Target, a TfoX/Sxy family protein from Enterobacteriaceae (possibly one domain of it): MRVKDLPNLSLQYEIWLWEVGISDVHTLKAYGAKECWLRLRTIKKNCGVKALYALEGAIIGLHEAALPAETRRELYEWFTRQPSLVSE
Starting binder, a minibinder of 92 residues: NNDDEENGGGGRRFNRRFLLYALRRARRIAKALEEGTEEGRAMSDEDLDDLIEAVDFLIERMDAKKFPRIIRKLKKILRRLERVRARRAAAQ

In silico complex, binder last:
Amino acid sequence: MRVKDLPNLSLQYEIWLWEVGISDVHTLKAYGAKECWLRLRTIKKNCGVKALYALEGAIIGLHEAALPAETRRELYEWFTRQPSLVSE
Amino acid sequence: NNDDEENGGGGRRFNRRFLLYALRRARRIAKALEEGTEEGRAMSDEDLDDLIEAVDFLIERMDAKKFPRIIRKLKKILRRLERVRARRAAAQ
Repeated sequence: MRVKDLPNLSLQYEIWLWEVGISDVHTLKAYGAKECWLRLRTIKKNCGVKALYALEGAIIGLHEAALPAETRRELYEWFTRQPSLVSE
Repeated sequence: NNDDEENGGGGRRFNRRFLLYALRRARRIAKALEEGTEEGRAMSDEDLDDLIEAVDFLIERMDAKKFPRIIRKLKKILRRLERVRARRAAAQ
């Protein structure tokens, strides 16, 4: 499966992921949604929980809106525990 | 600043194939948005804002001396995306 064939990862995500060194499905899946999200937040101005859902959906093969409730809840709880980035 | 970072693991600043791919994809998206196709209208305002930011970011990271034609085309597409976004904002 190629990155372009994954759900949720439109061109904007491909550009950002490429910049942080995540340019293929193997690397994306090896990092997982949480680690990829942490890398994206360093370059995406508004990196909220929507991006985390998009990444998880891409990895497991589901559209963002179709994520199971349990998955969504776990990701949201993880997201709320992440410290804010220090202002530049 | 430090311009001698490792080329093997970091950003892919001079990947012509990716830039041409991104240009082709962005052109298709801009056309769909301008024509108002079902595919174009399915792109949310938030996703369009993200795309504008990403294309602008890509242009900023490119070496204009190496890719002047690709950069010029990407800038034209960026203006097209921004125009569509402004039109959507005015319609709300």

The target site is mostly helical. Its helices offer Lys4, Leu11, Gln12, Glu14, Ile15, Trp16, Trp18, Glu19, Ile43 and Lys50, and its loops add Arg2, Ser23, Lys44 and Lys45. It is therefore a greasy, aromatic strip with charges of both signs around it. The starting binder meets it with two helices. From helix 1, Phe18, Tyr21, Arg25 and Ile29 reach the target; from helix 3, Glu46, Asp47, Asp50, Leu51, Glu53, Ala54, Phe57 and Leu58 do. Every structure and every verdict below is computed: a prediction model, not a laboratory assay, decides whether a mutant counts as better or worse. Each mutant is built on the best design so far and compared with it.

Problem: So if I introduce G11F/R13E/A54N, does predicted binding go down?

Solution: Yes, it drops a long way in the prediction, and the starting design stays the best design so far. In that design the binder's Gly11 and Arg13, on helix 1, only graze target Glu19 and Trp18, while Ala54, on helix 3, nestles against target Gln12, Ile15 and Trp16. The mutant gives no dependable docked structure, so there are no new contacts to read. A bulkier, polar Asn54 probably suits that greasy spot poorly, but three substitutions came together and none can be singled out.

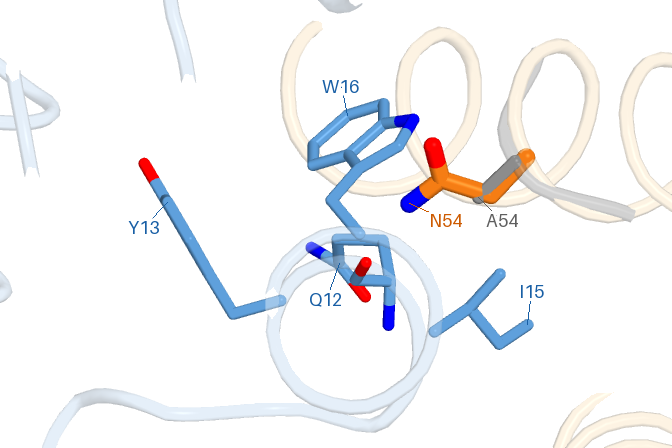
Close-up of A54N, the variant laid onto the earlier design's pose, with the old side chain gray, the new one orange and target residues Gln12, Tyr13, Ile15 and Trp16 blue. Only one of the repeated predictions is pictured each time, with dashes for its possible hydrogen bonds; the description keeps to bonds found in a majority of the models.

Problem: How does R13Y/D47T/D50S alter the way the binder is predicted to recognise the target?

Solution: Predicted recognition worsens greatly, and the best design so far is unchanged. Arg13 has only a marginal contact with target Trp18. The two helix 3 aspartates do more: Asp47 makes a salt bridge with target Lys50 and a backbone hydrogen bond to Gln12, and Asp50 makes a salt bridge with Lys44 and lies against Gln12 and Trp16. The model finds no reliable pose for the mutant. Thr47 and Ser50 carry no charge to offer the lysines, which may contribute, though the trio cannot be untangled.

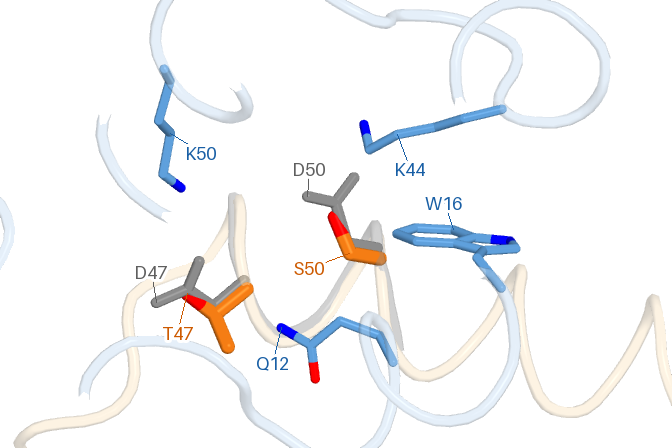
Close-up of D50S and D47T, the variant laid onto the earlier design's pose, with target residues Gln12, Trp16, Lys44 and Lys50.

Problem: Does F18M/A22M/A54V render the binder less effective at binding the target, as predicted?

Solution: Yes, much less effective by prediction; the best design so far stands. On helix 1, Phe18 covers target Ile15 and Trp18, and Ala22 just brushes Leu11. On helix 3, Ala54 sits against Gln12, Ile15 and Trp16. With all three changed, the predicted complex is no longer trustworthy. The new side chains are all hydrophobic, so lost greasiness is an unlikely cause; a change of size or shape is a likelier one, but the culprit stays unidentified.

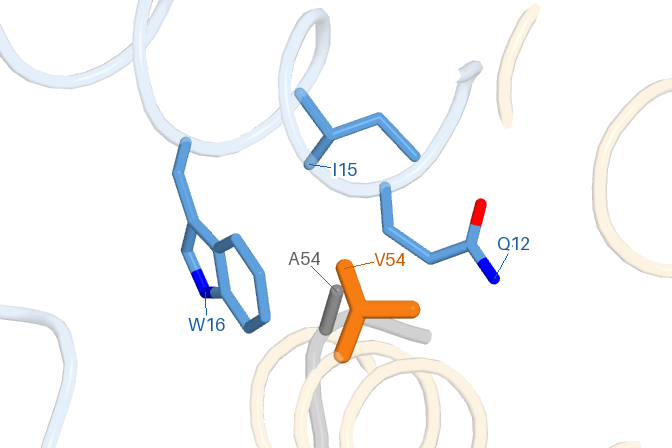
Close-up of A54V with target residues Gln12, Ile15 and Trp16.

Problem: Any predicted binding penalty from L51T?

Solution: Yes, a plain penalty in the prediction, and Leu51 stays in the best design so far. This helix 3 leucine packs against target Leu11 and Gln12. Thr51 makes a hydrogen bond to Gln12 instead, but the packing goes, and so does the neighbouring backbone hydrogen bond from Asp47 to Gln12. Since this is a single substitution, the loss belongs to it. The likely reason is that a smaller, more polar side chain covers target Leu11 less well.

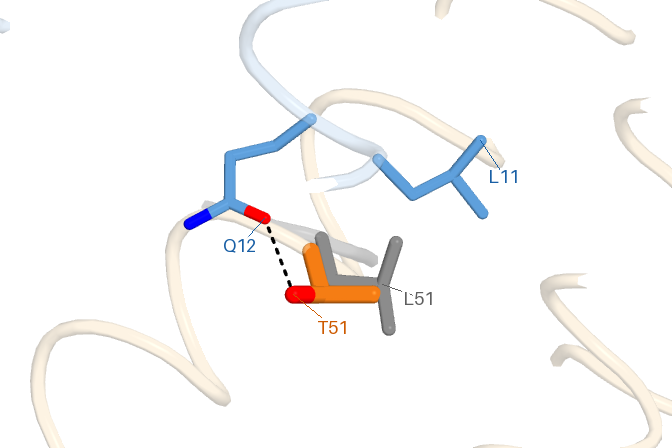
Close-up of L51T with target residues Leu11 and Gln12.

Problem: How's predicted binding affected by F18A/E53D/R61A?

Solution: Negatively, and by a large margin in the model; the best design so far keeps its place. Phe18 packs on target Ile15 and Trp18. Glu53, on helix 3, lies against Trp16 and Lys45 and hydrogen-bonds to the backbone of Lys45, while Arg61, further along the same helix, is only loosely near Glu19. No credible pose survives. Ala18 removes a whole aromatic ring from a greasy patch, which is a plausible cause, but the other two substitutions may share it.

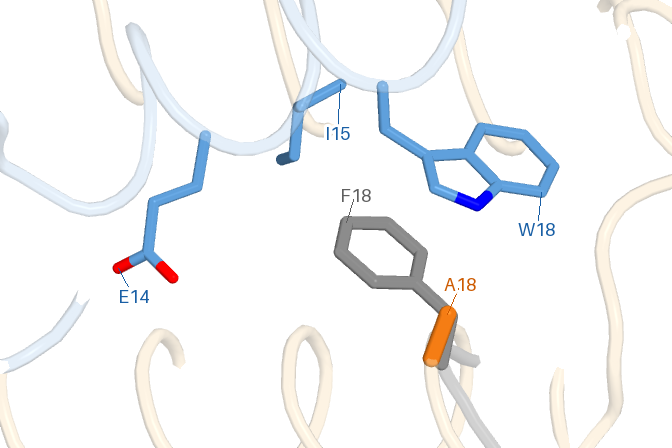
Close-up of F18A, the variant laid onto the earlier design's pose, with target residues Glu14, Ile15 and Trp18.

Problem: Would you kindly tell me whether the L58M variant is a predicted gain or loss for binding, in your view?

Solution: Seemingly a gain, and a plain one in the prediction. The mutant becomes the best design so far, so Met58 is carried forward. Position 58 is on helix 3, where both the old leucine and the new methionine pack against target Ile15. Both side chains are hydrophobic and suit that neighbour. The contacts do not show why methionine comes out ahead.

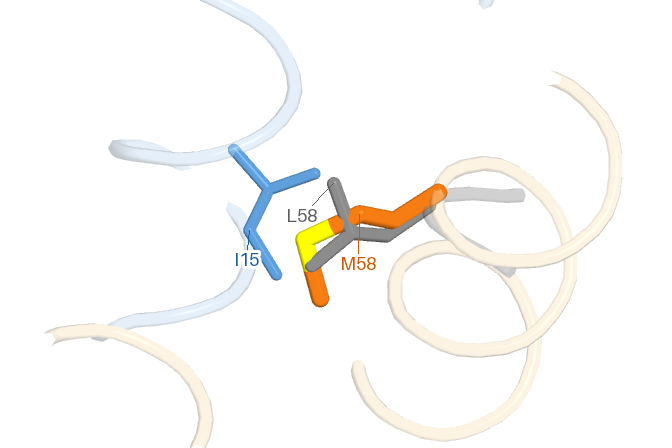
Close-up of L58M with target residue Ile15.

Problem: So if I introduce Y21L, does predicted binding go down?

Solution: Yes, it drops heavily in the model, and Tyr21 stays in the best design so far. From helix 1, this tyrosine packs on target Lys4 and Glu14 and hydrogen-bonds to Glu14. Leu21 has only a faint contact with Arg2. Leucine has no polar group with which to answer Glu14, and that probably accounts for much of the loss.

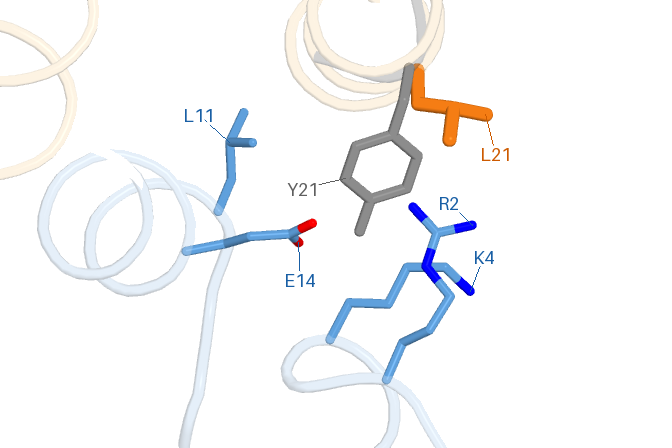
Close-up of Y21L with target residues Arg2, Lys4, Leu11 and Glu14.

Problem: How does F14I/E46Y/D50T alter the predicted recognition of the target?

Solution: Predicted recognition plainly worsens, and the best design so far is kept. On helix 1, Phe14 packs on target Ile15, Trp18 and Glu19, whereas Ile14 scarcely meets them. On helix 3, Tyr46 packs on Lys50, which Glu46 only grazed; Thr50 keeps Asp50's contact with Gln12 but loses Trp16 and the salt bridge to Lys44. Glu53 picks up a salt bridge with Lys44 but gives up its contacts with Lys45, and Phe57 now reaches Trp16. The gains seem not to repay the losses, though no one substitution can be blamed.

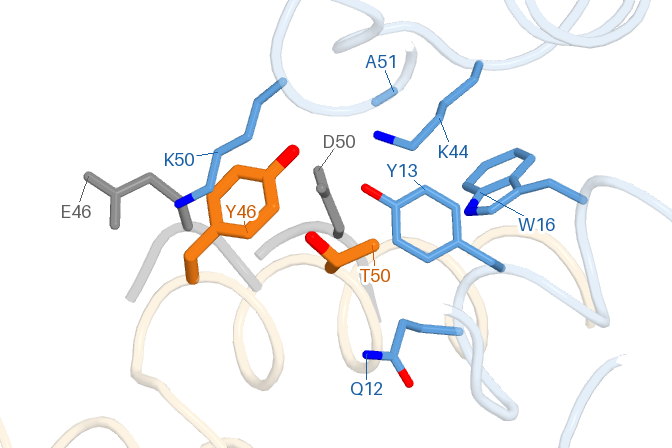
Close-up of D50T and E46Y with target residues Gln12, Tyr13, Trp16, Lys44, Lys50 and Ala51.

Problem: Does R12Y/F14I/D50H render the binder less effective, as predicted?

Solution: Yes, far less effective in the prediction, so the best design so far remains. On helix 1, Tyr12 packs on target Glu19, where Arg12 barely met Glu19 and Trp18, while Ile14 keeps Trp18 but loses Ile15 and Glu19. On helix 3, His50 still touches Gln12 but gives up Trp16 and the Lys44 salt bridge. Glu53 also loses Lys45, although Phe57 gains Trp16. Losing the negative charge beside Lys44 is a reasonable suspect, but not an isolated one.

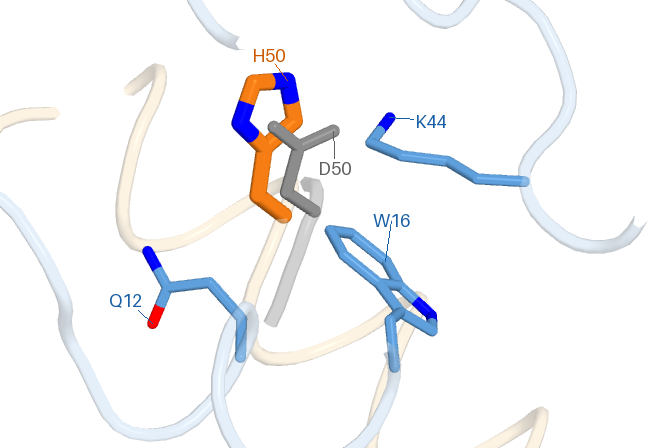
Close-up of D50H with target residues Gln12, Trp16 and Lys44.

Problem: Any predicted binding penalty from R25K?

Solution: None, and no bonus either: the model rates the two about equal, and the best design so far keeps Arg25. Both side chains, on helix 1, pack on target Leu11 and form a salt bridge with Glu14. Lysine carries the same positive charge as arginine, which probably explains the tie.

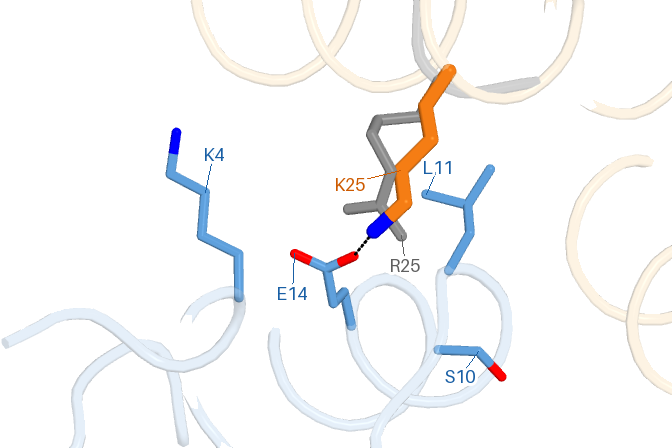
Close-up of R25K with target residues Lys4, Ser10, Leu11 and Glu14.

Problem: How's predicted binding affected by R25D/E53D/E60K?

Solution: Positively, by a plain margin in the prediction, and all three substitutions enter the best design so far. On helix 1, Arg25's salt bridge with target Glu14 is replaced: Asp25 pairs with Arg2 and packs on Lys4 and Leu11, though it now sits near the like charge of Glu14. Tyr21 loses its contacts with Lys4 and Glu14, while Phe18 gains Glu14. On helix 3, Asp53 only skims Lys45, and position 60 has no steady target contact before or after. A negative charge near Arg2 and Lys4 may help, but the three changes are not separated.

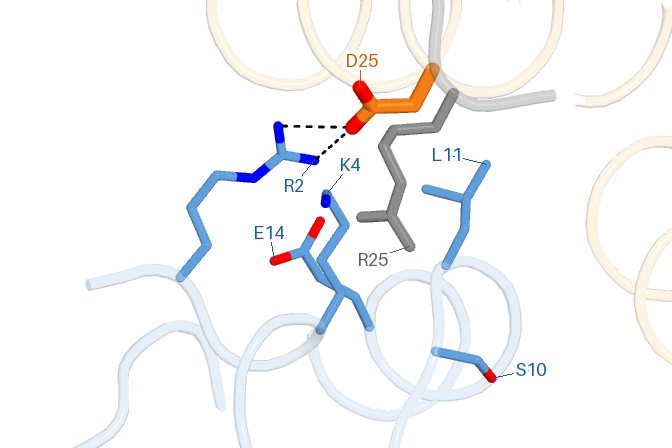
Close-up of R25D with target residues Arg2, Lys4, Ser10, Leu11 and Glu14.

Problem: Would you kindly tell me whether the R28D/I29F/D50F variant is a predicted gain or loss for binding, in your view?

Solution: Seemingly a loss, and a large one by prediction; the best design so far holds. On helix 1, Arg28 sits near the like charge of target Lys4, and Ile29 packs on Leu11. On helix 3, Asp50 contacts Gln12 and Trp16 and pairs with Lys44. The mutant yields no pose worth trusting. Phe50 cannot make a salt bridge with Lys44, which may matter, but the effect of each substitution alone remains unknown.

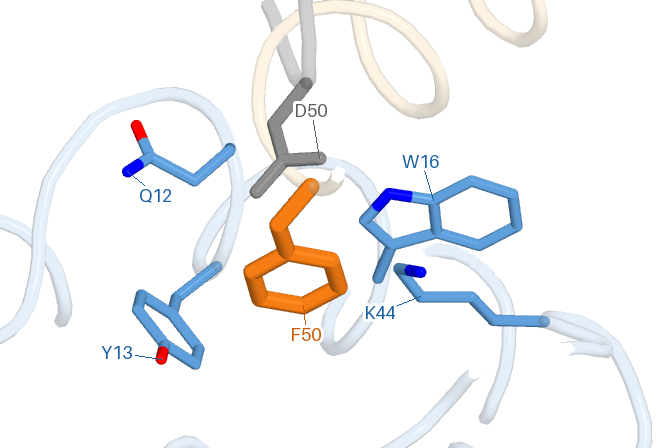
Close-up of D50F with target residues Gln12, Tyr13, Trp16 and Lys44.

Problem: So if I introduce N15I, does predicted binding go down?

Solution: No, it goes up plainly in the model, and Ile15 joins the best design so far. This helix 1 position packs on target Trp18 with either side chain. Around it, Asp50 gains a hydrogen bond to Trp16, while Arg13 loses a backbone hydrogen bond to Trp18 and Phe14 loses its packing on the target's own Ile15. The likeliest reason is that a hydrophobic side chain suits the face of a tryptophan better than a polar asparagine does.

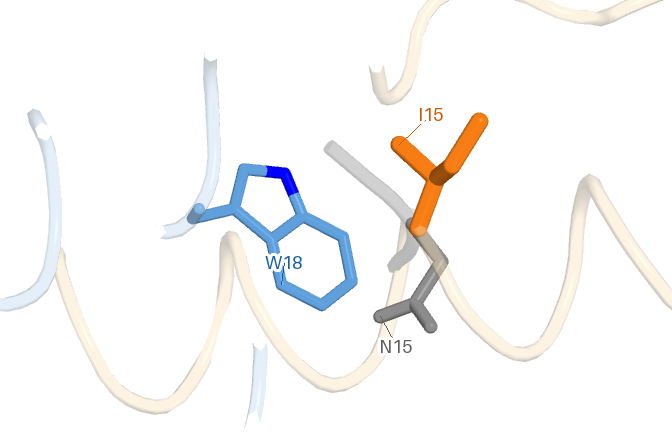
Close-up of N15I with target residue Trp18.

Problem: How does I15L alter the predicted recognition of the target?

Solution: Predicted recognition is essentially unchanged, and the binder's Ile15 is kept in the best design so far. Leu15 packs on target Trp18 just as isoleucine does. The two side chains are equally greasy and alike in size, so the tie is unsurprising.

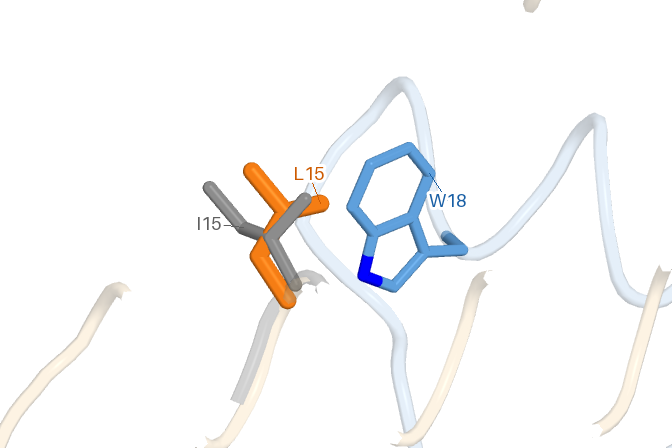
Close-up of I15L with target residue Trp18.

Problem: Does F18V render the binder less effective at binding the target, as predicted?

Solution: Yes, much less effective in the prediction, and Phe18 remains in the best design so far. From helix 1 it packs on target Glu14, Ile15 and Trp18. With Val18 the model offers no confident complex. This substitution stands alone, so the loss is its own: valine is hydrophobic but small and not aromatic, and probably leaves the patch poorly covered.

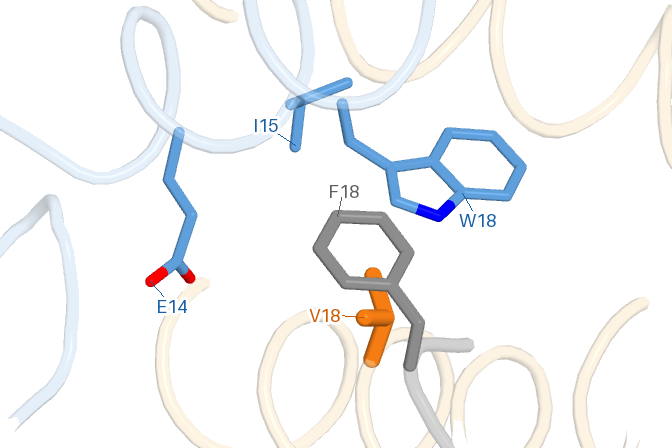
Close-up of F18V with target residues Glu14, Ile15 and Trp18.

Problem: Any predicted binding penalty from F57W?

Solution: None, and no bonus either, as far as the model can tell; the best design so far retains Phe57. On helix 3, phenylalanine and tryptophan alike pack on target Trp16, Glu19 and Ile43. Both are large and aromatic, which probably lets one stand in for the other.

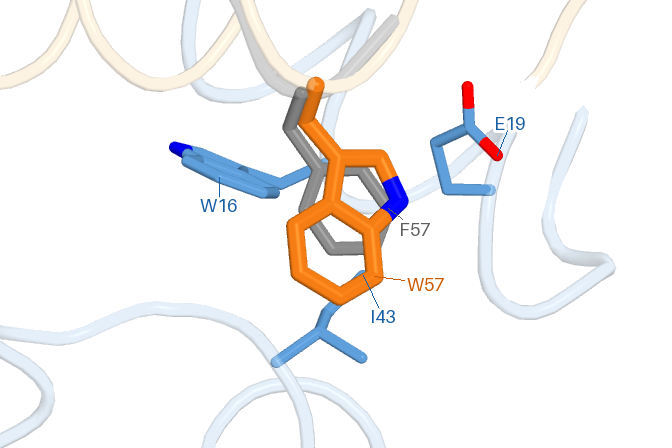
Close-up of F57W with target residues Trp16, Glu19 and Ile43.

Problem: How's predicted binding affected by D47N?

Solution: It isn't, really: the prediction is about level, and the best design so far keeps Asp47. This helix 3 residue makes a backbone hydrogen bond to target Gln12, which Asn47 reduces to a marginal contact. Elsewhere, Phe14 gains packing on Ser23. That gain may offset the loss, but the contacts do not settle it.

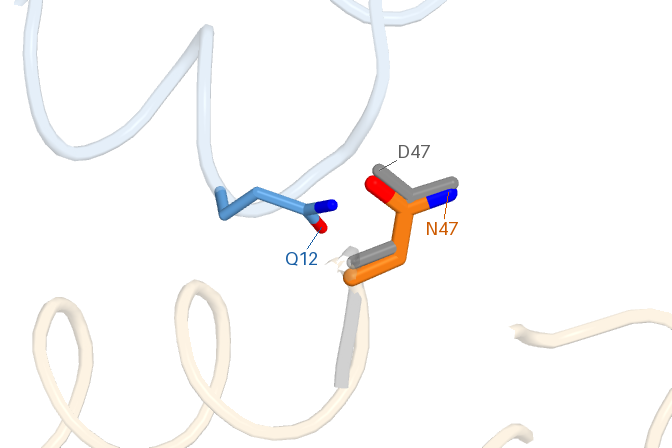
Close-up of D47N with target residue Gln12.

Problem: Would you kindly tell me whether the N1G/F57Y/M58W variant is a predicted gain or loss for binding, in your view?

Solution: Seemingly a loss, and a large one in the model, so the best design so far stands. Asn1, in a loop, has no steady target contact. On helix 3, Phe57 packs on target Trp16, Glu19 and Ile43, and Met58 packs on Ile15. The mutant has no reliable pose. The much bulkier Trp58 may fit badly beside Ile15, or Tyr57's added polarity may hurt; the combination cannot say which.

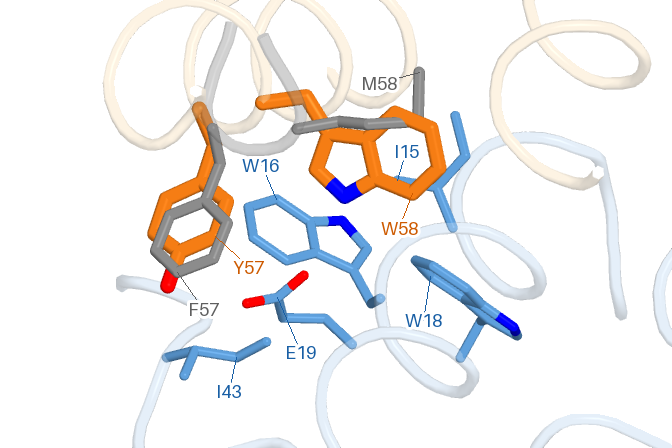
Close-up of F57Y and M58W with target residues Ile15, Trp16, Trp18, Glu19 and Ile43.

The overall best is the design carrying N15I/R25D/E53D/L58M/E60K, predicted to bind far better than the starting binder: NNDDEENGGGGRRFIRRFLLYALRDARRIAKALEEGTEEGRAMSDEDLDDLIDAVDFMIKRMDAKKFPRIIRKLKKILRRLERVRARRAAAQ

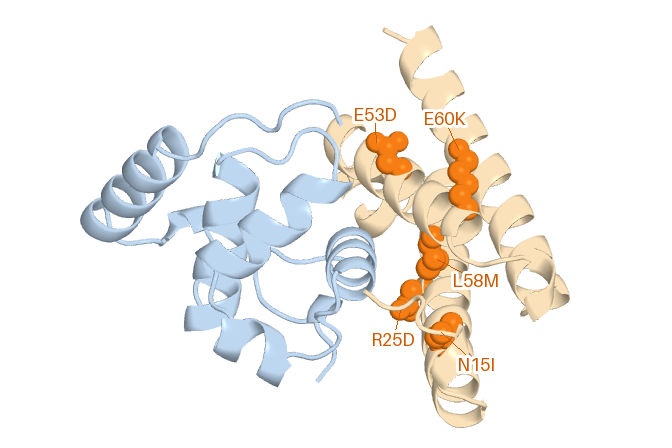
The whole final complex, target pale blue and binder pale orange, with the side chains that differ from the start as orange spheres.

What does this target want from a binder? The predictions favor a greasy core first. On helix 1, position 18 calls for phenylalanine: valine alone fails badly, and alanine and methionine fail in company. Position 15 favors isoleucine or leucine over asparagine against target Trp18. On helix 3, position 51 needs leucine rather than threonine, position 57 accepts phenylalanine or tryptophan, and position 58 does better with methionine than leucine. Small Ala54 is best left alone, since both replacements fall within failing combinations.

Charge comes next, with more doubt. Asp50 is worth keeping near target Lys44, as every mutant that replaces it is predicted to be worse, though never tested singly. Position 25 tolerates arginine or lysine beside Glu14, yet aspartate, facing Arg2 and Lys4, belongs to an improving trio. Asp47 can become asparagine at no predicted cost. Asp53 appears in both a failing and an improving combination, so it earns no verdict. Tyr21 should not become leucine, at least where Arg25 is present, the only setting tried.

Above all, the predictions advise against shrinking the aromatic at position 18 or putting polar side chains where the binder covers Leu11 or Trp18. Changes bundled together remain hints until each is tried alone.